Side-chain changes in a minibinder against a Bacteroidota nucleotidyltransferase domain-containing protein

Target sequence: MLHDYVDICRELVLSTIDSNRYAVFLFGSRARGNHFPHSDIDIGLWGNEEMDARTMLDLEEALENSMIPYKVDLVDFKRTDESFRKVALENIVIWNSPPAFHWPLTTTTVH

Starting binder: NEFEELIDRILRRMERNRAQFIRSVEEYVAASPEERERRSEEFSQIVRVYRNRIEPSFFLIEIAIEEERRKQ

Predicted starting complex, target first:
Amino acid sequence: MLHDYVDICRELVLSTIDSNRYAVFLFGSRARGNHFPHSDIDIGLWGNEEMDARTMLDLEEALENSMIPYKVDLVDFKRTDESFRKVALENIVIWNSPPAFHWPLTTTTVH
Amino acid sequence: NEFEELIDRILRRMERNRAQFIRSVEEYVAASPEERERRSEEFSQIVRVYRNRIEPSFFLIEIAIEEERRKQ
Repeated sequence: MLHDYVDICRELVLSTIDSNRYAVFLFGSRARGNHFPHSDIDIGLWGNEEMDARTMLDLEEALENSMIPYKVDLVDFKRTDESFRKVALENIVIWNSPPAFHWPLTTTTVH
Repeated sequence: NEFEELIDRILRRMERNRAQFIRSVEEYVAASPEERERRSEEFSQIVRVYRNRIEPSFFLIEIAIEEERRKQ
């Protein structure tokens, strides 16, 4: 049986973090739709403060203990610079958007 | 304390991943040349997984250390 590893990743991340604190989204080649079958899964995490080490470790361990065979790249967008964000936000799939979170106006969502 | 427990968790995760990787390399090297050829793509993926798990651990250690320094 084929696994939807992106959906497994989404479920694990959303079940591990506080969805009221973090915007969560898929970005990179899988969001653009130009990925190879085994391409990285790039996940953006964006809260009001830099994500603490314990929360990030909990996420890394949850993903490591899963059946996902690809690299899952967890990116704390609070720690990224403007040039990275500009490119990354050109094509995203939003998985969670807290009510108080404001997406940059130049954000382009797919699906 | 919380800092010591966090660092210990990170280091234990690094050691688990290192141990799994070493076992995988040993199994691959012990296989016949024919079996190694059949499994070469599988092994390449094992190498990529190991690299991808270990790299974040350095970043996590740096974050944990900085968080502890800010509590002073």

Every structure and effect reported here is a computed prediction rather than a measurement.

The first candidate changes leucine 60 to glutamate and glutamate 67 to glycine in the binder's second helix. The target is predicted to be engaged far worse than by the starting design, and no reliable pose emerges. Leu60 had rested against target Ala53, Met56 and Leu57, while Glu67 met Asp52 and hydrogen bonded to the Ala53 backbone. A charge on that nonpolar patch and the loss of the hydrogen bond could each contribute.

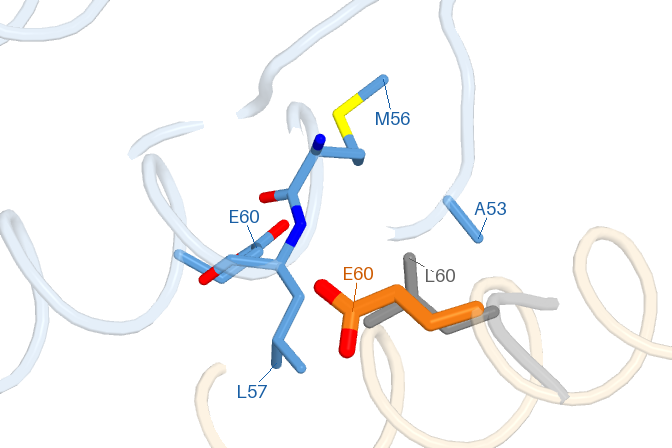
Leucine 60 to glutamate (old side chain gray, new orange), overlaid on the earlier pose beside target Ala53, Met56, Leu57 and Glu60 (blue). The close-ups each come from a single predicted structure, whose polar contacts are dashed; a bond that most other predictions lack is treated as absent in the text.

The starting sequence remains the working design. With leucine 6 to phenylalanine and arginine 13 to alanine in the first helix, estimated affinity is lower. The binder sits differently, with position 6 moving from target Arg54 to Leu57. Ala13 only grazes target Leu57 and Glu60, where arginine formed salt bridges with Glu60 and Glu64. The two effects cannot be separated.

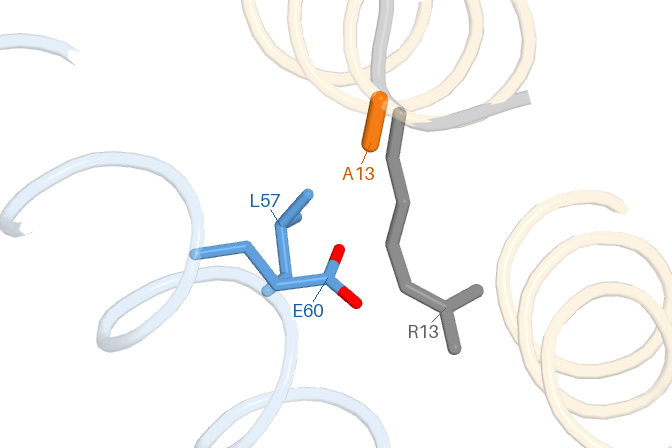
Arginine 13 to alanine beside target Leu57 and Glu60, with the old binder overlaid on the new pose.

For leucine 6 to arginine with glutamate 67 to leucine, the prediction is much worse binding. The model finds no dependable pose. Arg6 would put a positive charge beside target Arg54, and leucine's side chain cannot hydrogen bond to the target's Ala53 backbone, so either may be responsible.

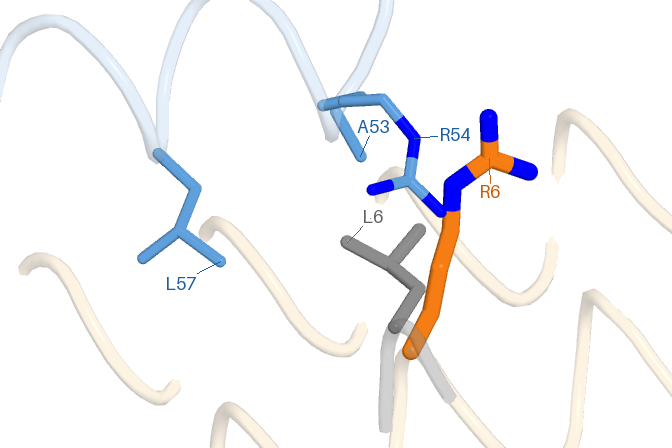
Leucine 6 to arginine, overlaid on the earlier pose beside target Ala53, Arg54 and Leu57.

Arginine 16 to asparagine, in the first helix, is probably neutral for predicted binding and is not kept. The arginine only brushes target Glu61, so little seems lost when the shorter asparagine makes no lasting contact.

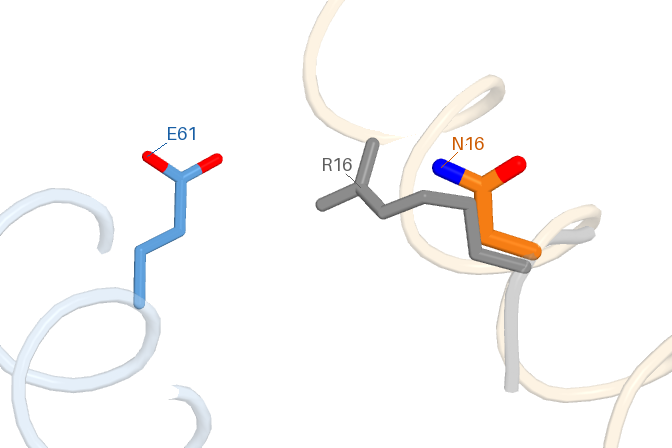
Arginine 16 to asparagine near target Glu61.

Arginine 70 to glutamate, near the binder's C terminus, weakens predicted binding. Arg70 lies just within reach of target Glu50, and the glutamate keeps no stable contact. Reversing the charge may turn a loose attraction into repulsion.

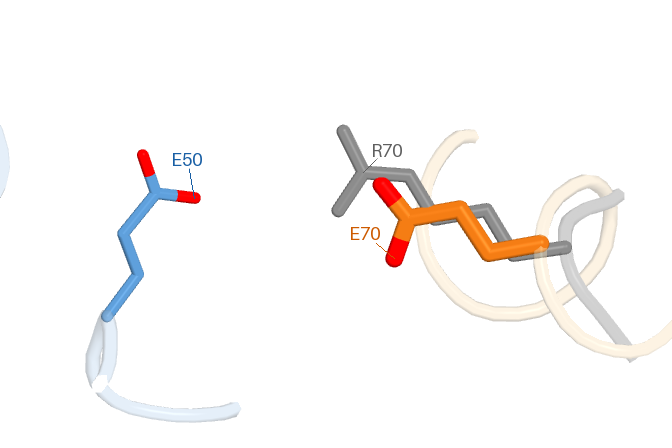
Arginine 70 to glutamate near target Glu50.

With glutamate 62 to arginine and isoleucine 63 to methionine in the second helix, the target is predicted to be engaged better, and this becomes the working design. Position 62 has no lasting target contact in either form, and Met63 lies against target Ala53 and Arg79 as isoleucine did. These contacts do not explain the gain, and neither change can be credited alone.

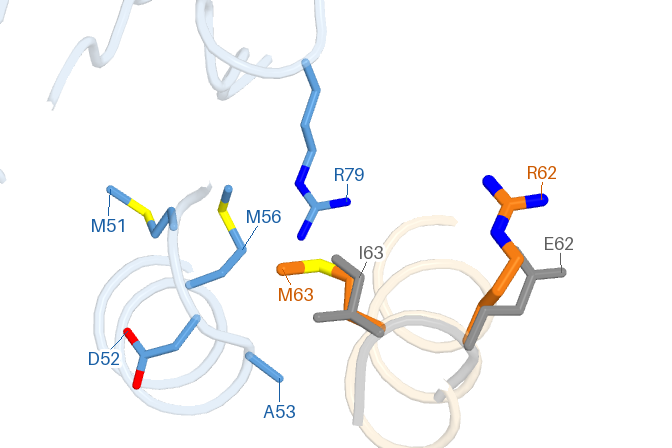
Isoleucine 63 to methionine and glutamate 62 to arginine, with target Met51, Asp52, Ala53, Met56 and Arg79.

Changing isoleucine 10 to glutamate in the first helix gives an estimated affinity below the working design's. Both side chains touch target Leu57, but a carboxylate is presumably a poorer partner for leucine. Binder Leu60 also loses target Ala53, although binder Glu2 gains a salt bridge with target Arg54.

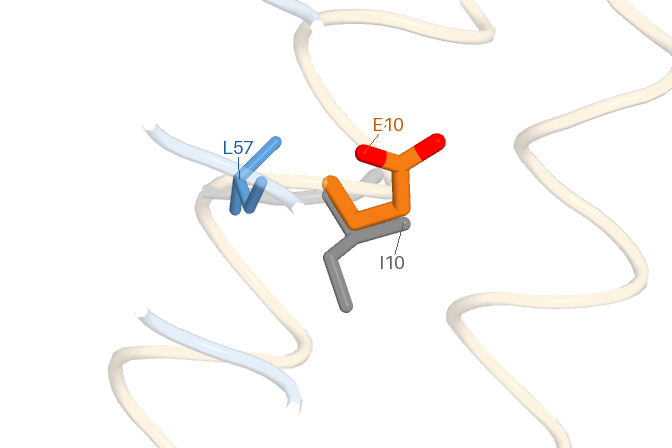
Isoleucine 10 to glutamate beside target Leu57.

For leucine 60 to tyrosine, the model points to much worse binding. The tyrosine still meets target Ala53, Met56 and Leu57 and adds a hydrogen bond to Glu60. However, the binder shifts, separating its Ile10, Arg13 and Asn52 from target Leu57, Glu64 and Lys71, respectively. The ring seems too large for the original fit.

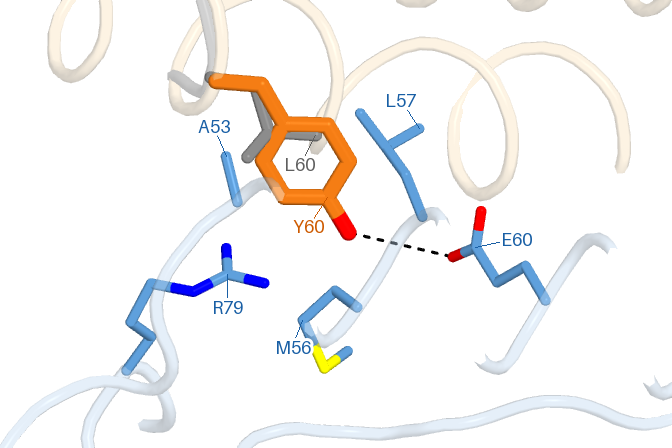
Leucine 60 to tyrosine with target Ala53, Met56, Leu57, Glu60 and Arg79, the old binder overlaid on the new pose.

Leucine 60 to methionine probably makes a far worse binder, according to the prediction. Methionine keeps target Ala53 and Met56 but misses Leu57. The pose again shifts and breaks the same Ile10 and Arg13 contacts, while binder Arg53 finds target Asp40 and Asp73. Nonpolar character alone appears insufficient here, and leucine's compact, branched shape may be what matters.

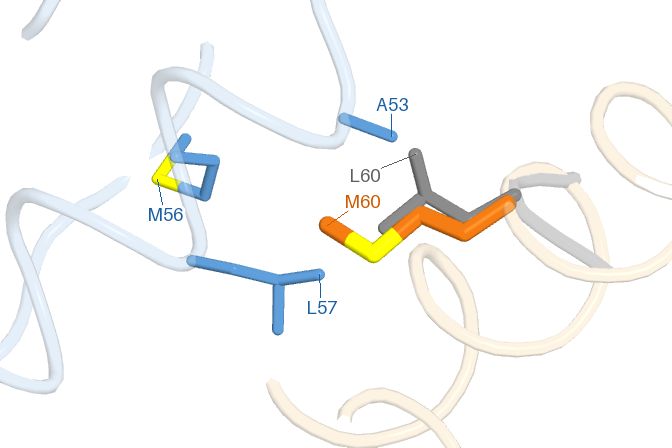
Leucine 60 to methionine with target Ala53, Met56 and Leu57, the old binder overlaid on the new pose.

Proline 56 to serine, in the second helix, strengthens predicted binding and joins the working design. Proline merely rests against target Glu60, whereas serine hydrogen bonds to it. A hydroxyl suits that carboxylate, and removing proline may also relax the helix. Binder Arg48 gains a salt bridge with target Asp40, while binder Ile10 slips away from target Leu57.

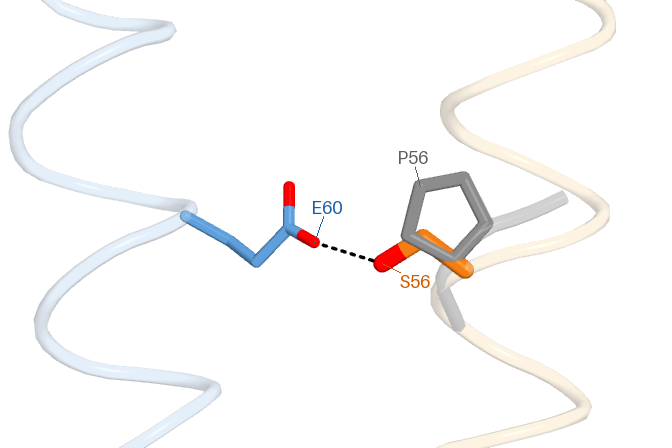
Proline 56 to serine beside target Glu60.

With arginine 9 to tryptophan in the first helix, the target is expected to be engaged worse than by the working design. Tryptophan keeps contact with target Leu57 and both touches and hydrogen bonds to Glu61, but it gives up arginine's salt bridges to Asp58 and Glu61. Those pairs apparently outweigh any repulsion from nearby target Arg54.

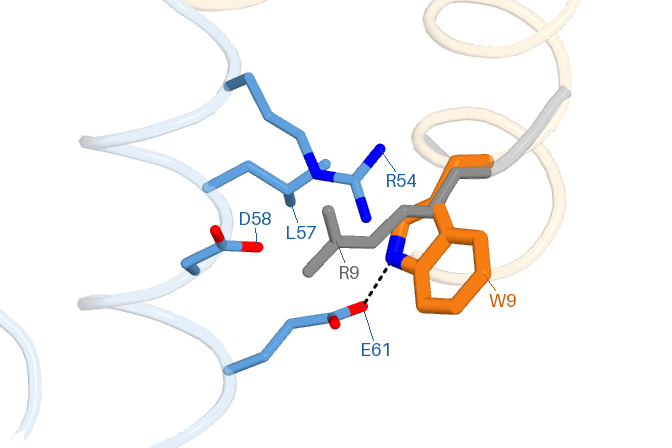
Arginine 9 to tryptophan with target Arg54, Leu57, Asp58 and Glu61.

The candidate with arginine 16 to glutamate and glutamate 67 to isoleucine has a far lower estimated affinity. Arg16, which by now forms a salt bridge with target Glu61, gives way to an acid with no stable contact. Ile67 only skims target Asp52, Ala53 and Arg79, without the backbone hydrogen bond. Either loss could account for the decline.

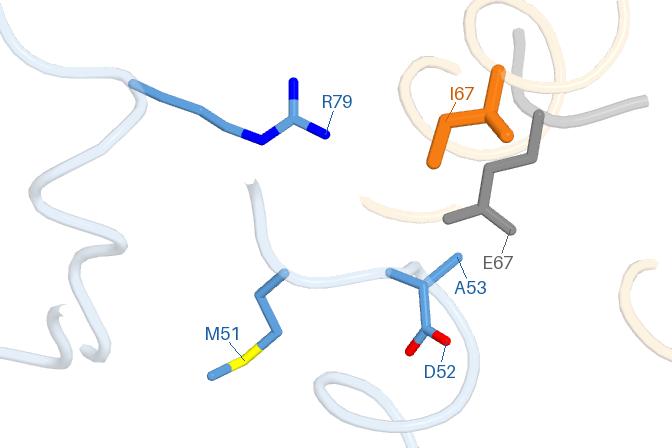
Glutamate 67 to isoleucine with target Met51, Asp52, Ala53 and Arg79.

For isoleucine 65 to valine, the forecast is little change in binding, and isoleucine stays. Neither side chain holds a target contact from this second-helix position, so one carbon fewer plausibly matters little.

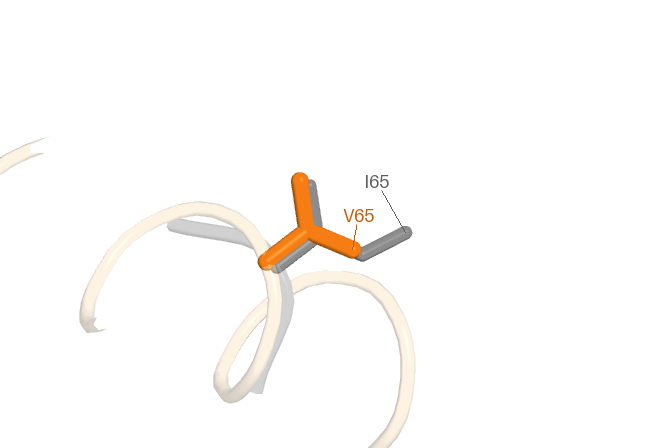
Isoleucine 65 to valine, with no target residue close enough to draw.

Serine 24 to alanine is probably neutral in the model and is not carried forward. This first-helix position lies away from the target, so the hydroxyl has no interface bond to lose.

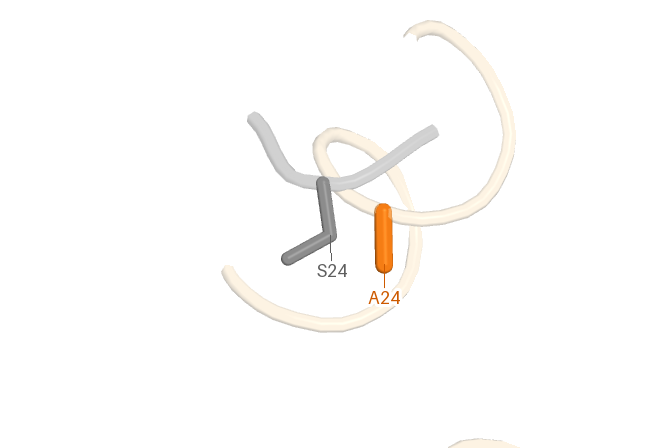
Serine 24 to alanine, with no target residue close enough to draw.

Isoleucine 10 to proline together with alanine 64 to glutamate greatly weakens predicted binding. No credible pose remains. The original residues only graze target Leu57 and Ala53, respectively, but proline could disrupt the first helix, and glutamate could crowd a charge against the nonpolar patch.

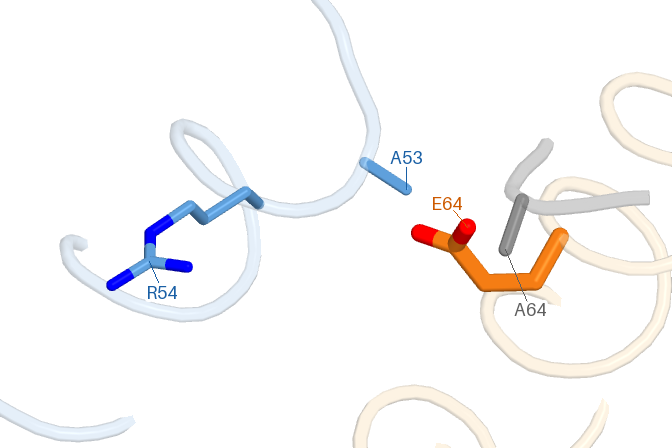
Alanine 64 to glutamate, overlaid on the earlier pose beside target Ala53 and Arg54.

With methionine 63 to phenylalanine, the target is predicted to be engaged far worse. The ring keeps target Ala53 and Arg79 but trades Asp52 for Met51. Binder Leu60 loses target Ala53, and the salt bridges from binder Arg48 and Arg53 to target Asp40 and Glu64 disappear. A site that accepts isoleucine and methionine seems unable to fit a rigid ring.

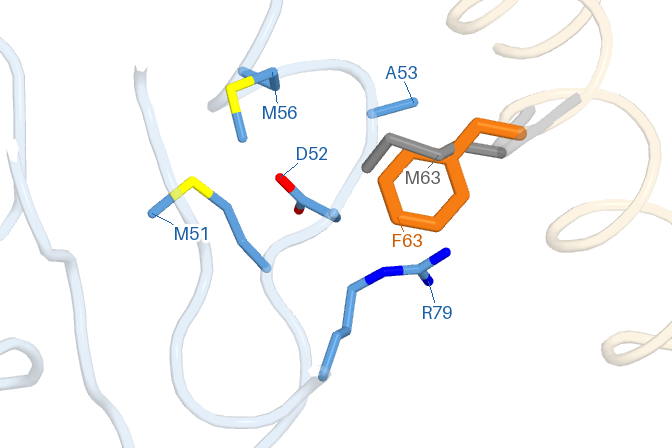
Methionine 63 to phenylalanine with target Met51, Asp52, Ala53, Met56 and Arg79.

Changing arginine 13 to phenylalanine raises the estimated affinity, and this becomes the working design. In place of salt bridges to target Glu60 and Glu64, the ring lies across Leu57, Glu60, Glu61 and Glu64, probably covering the leucine and the nonpolar stems of the glutamates. Binder Arg16 pairs with target Glu64 as binder Arg53 loses its bridge there, and binder Glu41 and Gln45 reach target His38 and Tyr70.

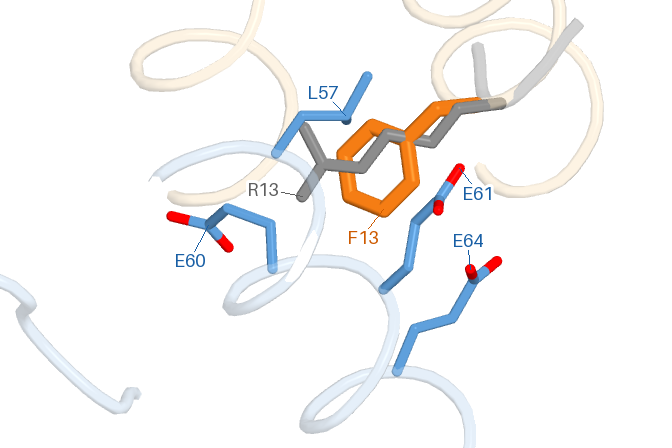
Arginine 13 to phenylalanine with target Leu57, Glu60, Glu61 and Glu64.

For phenylalanine 13 to isoleucine with arginine 48 to leucine, the prediction is much worse binding. Ile13 reaches only target Leu57 and Glu61, and Leu48, in the second helix, loses the salt bridge to target Asp40. The contacts with target His38 and Tyr70 gained earlier also vanish. Reduced coverage and the lost charge pair may both contribute.

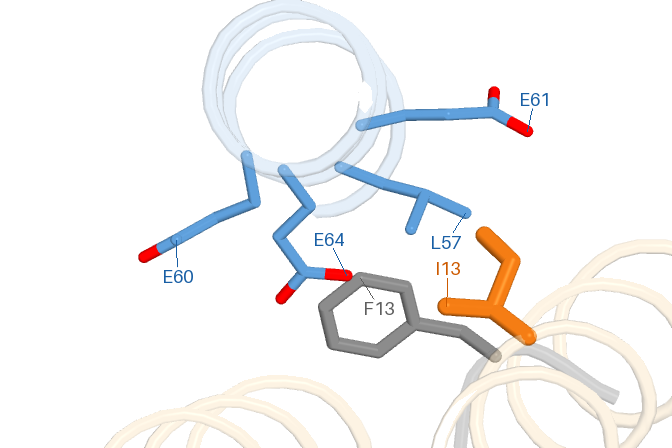
Phenylalanine 13 to isoleucine with target Leu57, Glu60, Glu61 and Glu64.

The best design overall carries arginine 13 to phenylalanine, proline 56 to serine, glutamate 62 to arginine and isoleucine 63 to methionine. Its interface is modelled with confidence, and its predicted binding is far better than at the start.

Final binder: NEFEELIDRILRFMERNRAQFIRSVEEYVAASPEERERRSEEFSQIVRVYRNRIESSFFLIRMAIEEERRKQ

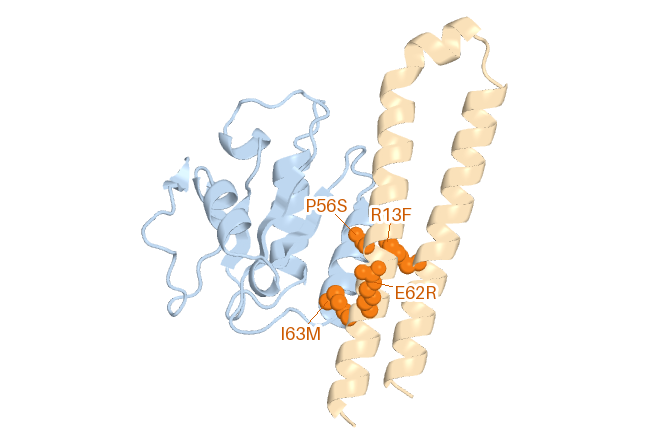
The final complex, with the target pale blue, the binder pale orange and side chains that differ from the start as orange spheres.

The predictions favor a binder that closely fits the target helix running from Ala53 to Glu64. Leucine at binder position 60 suits the nonpolar patch of target Ala53, Met56 and Leu57, with an aliphatic residue such as methionine at 63 beside it. A broad aromatic ring is favored at 13, across target Leu57 and the adjoining glutamates, and a small hydrogen bond donor at 56, facing target Glu60.

Around this core, the predictions favor arginines at binder positions 9 and 70, facing target Asp58, Glu61 and Glu50. Arg16, Arg48 and the backbone hydrogen bond from Glu67 also appear worth keeping, although the evidence comes from paired changes and Arg16 was replaceable early on. The changes to avoid are rings at 9, 60 or 63, methionine at 60, acids at 10 or 70, and probably any charge on the nonpolar patch or proline within the first helix.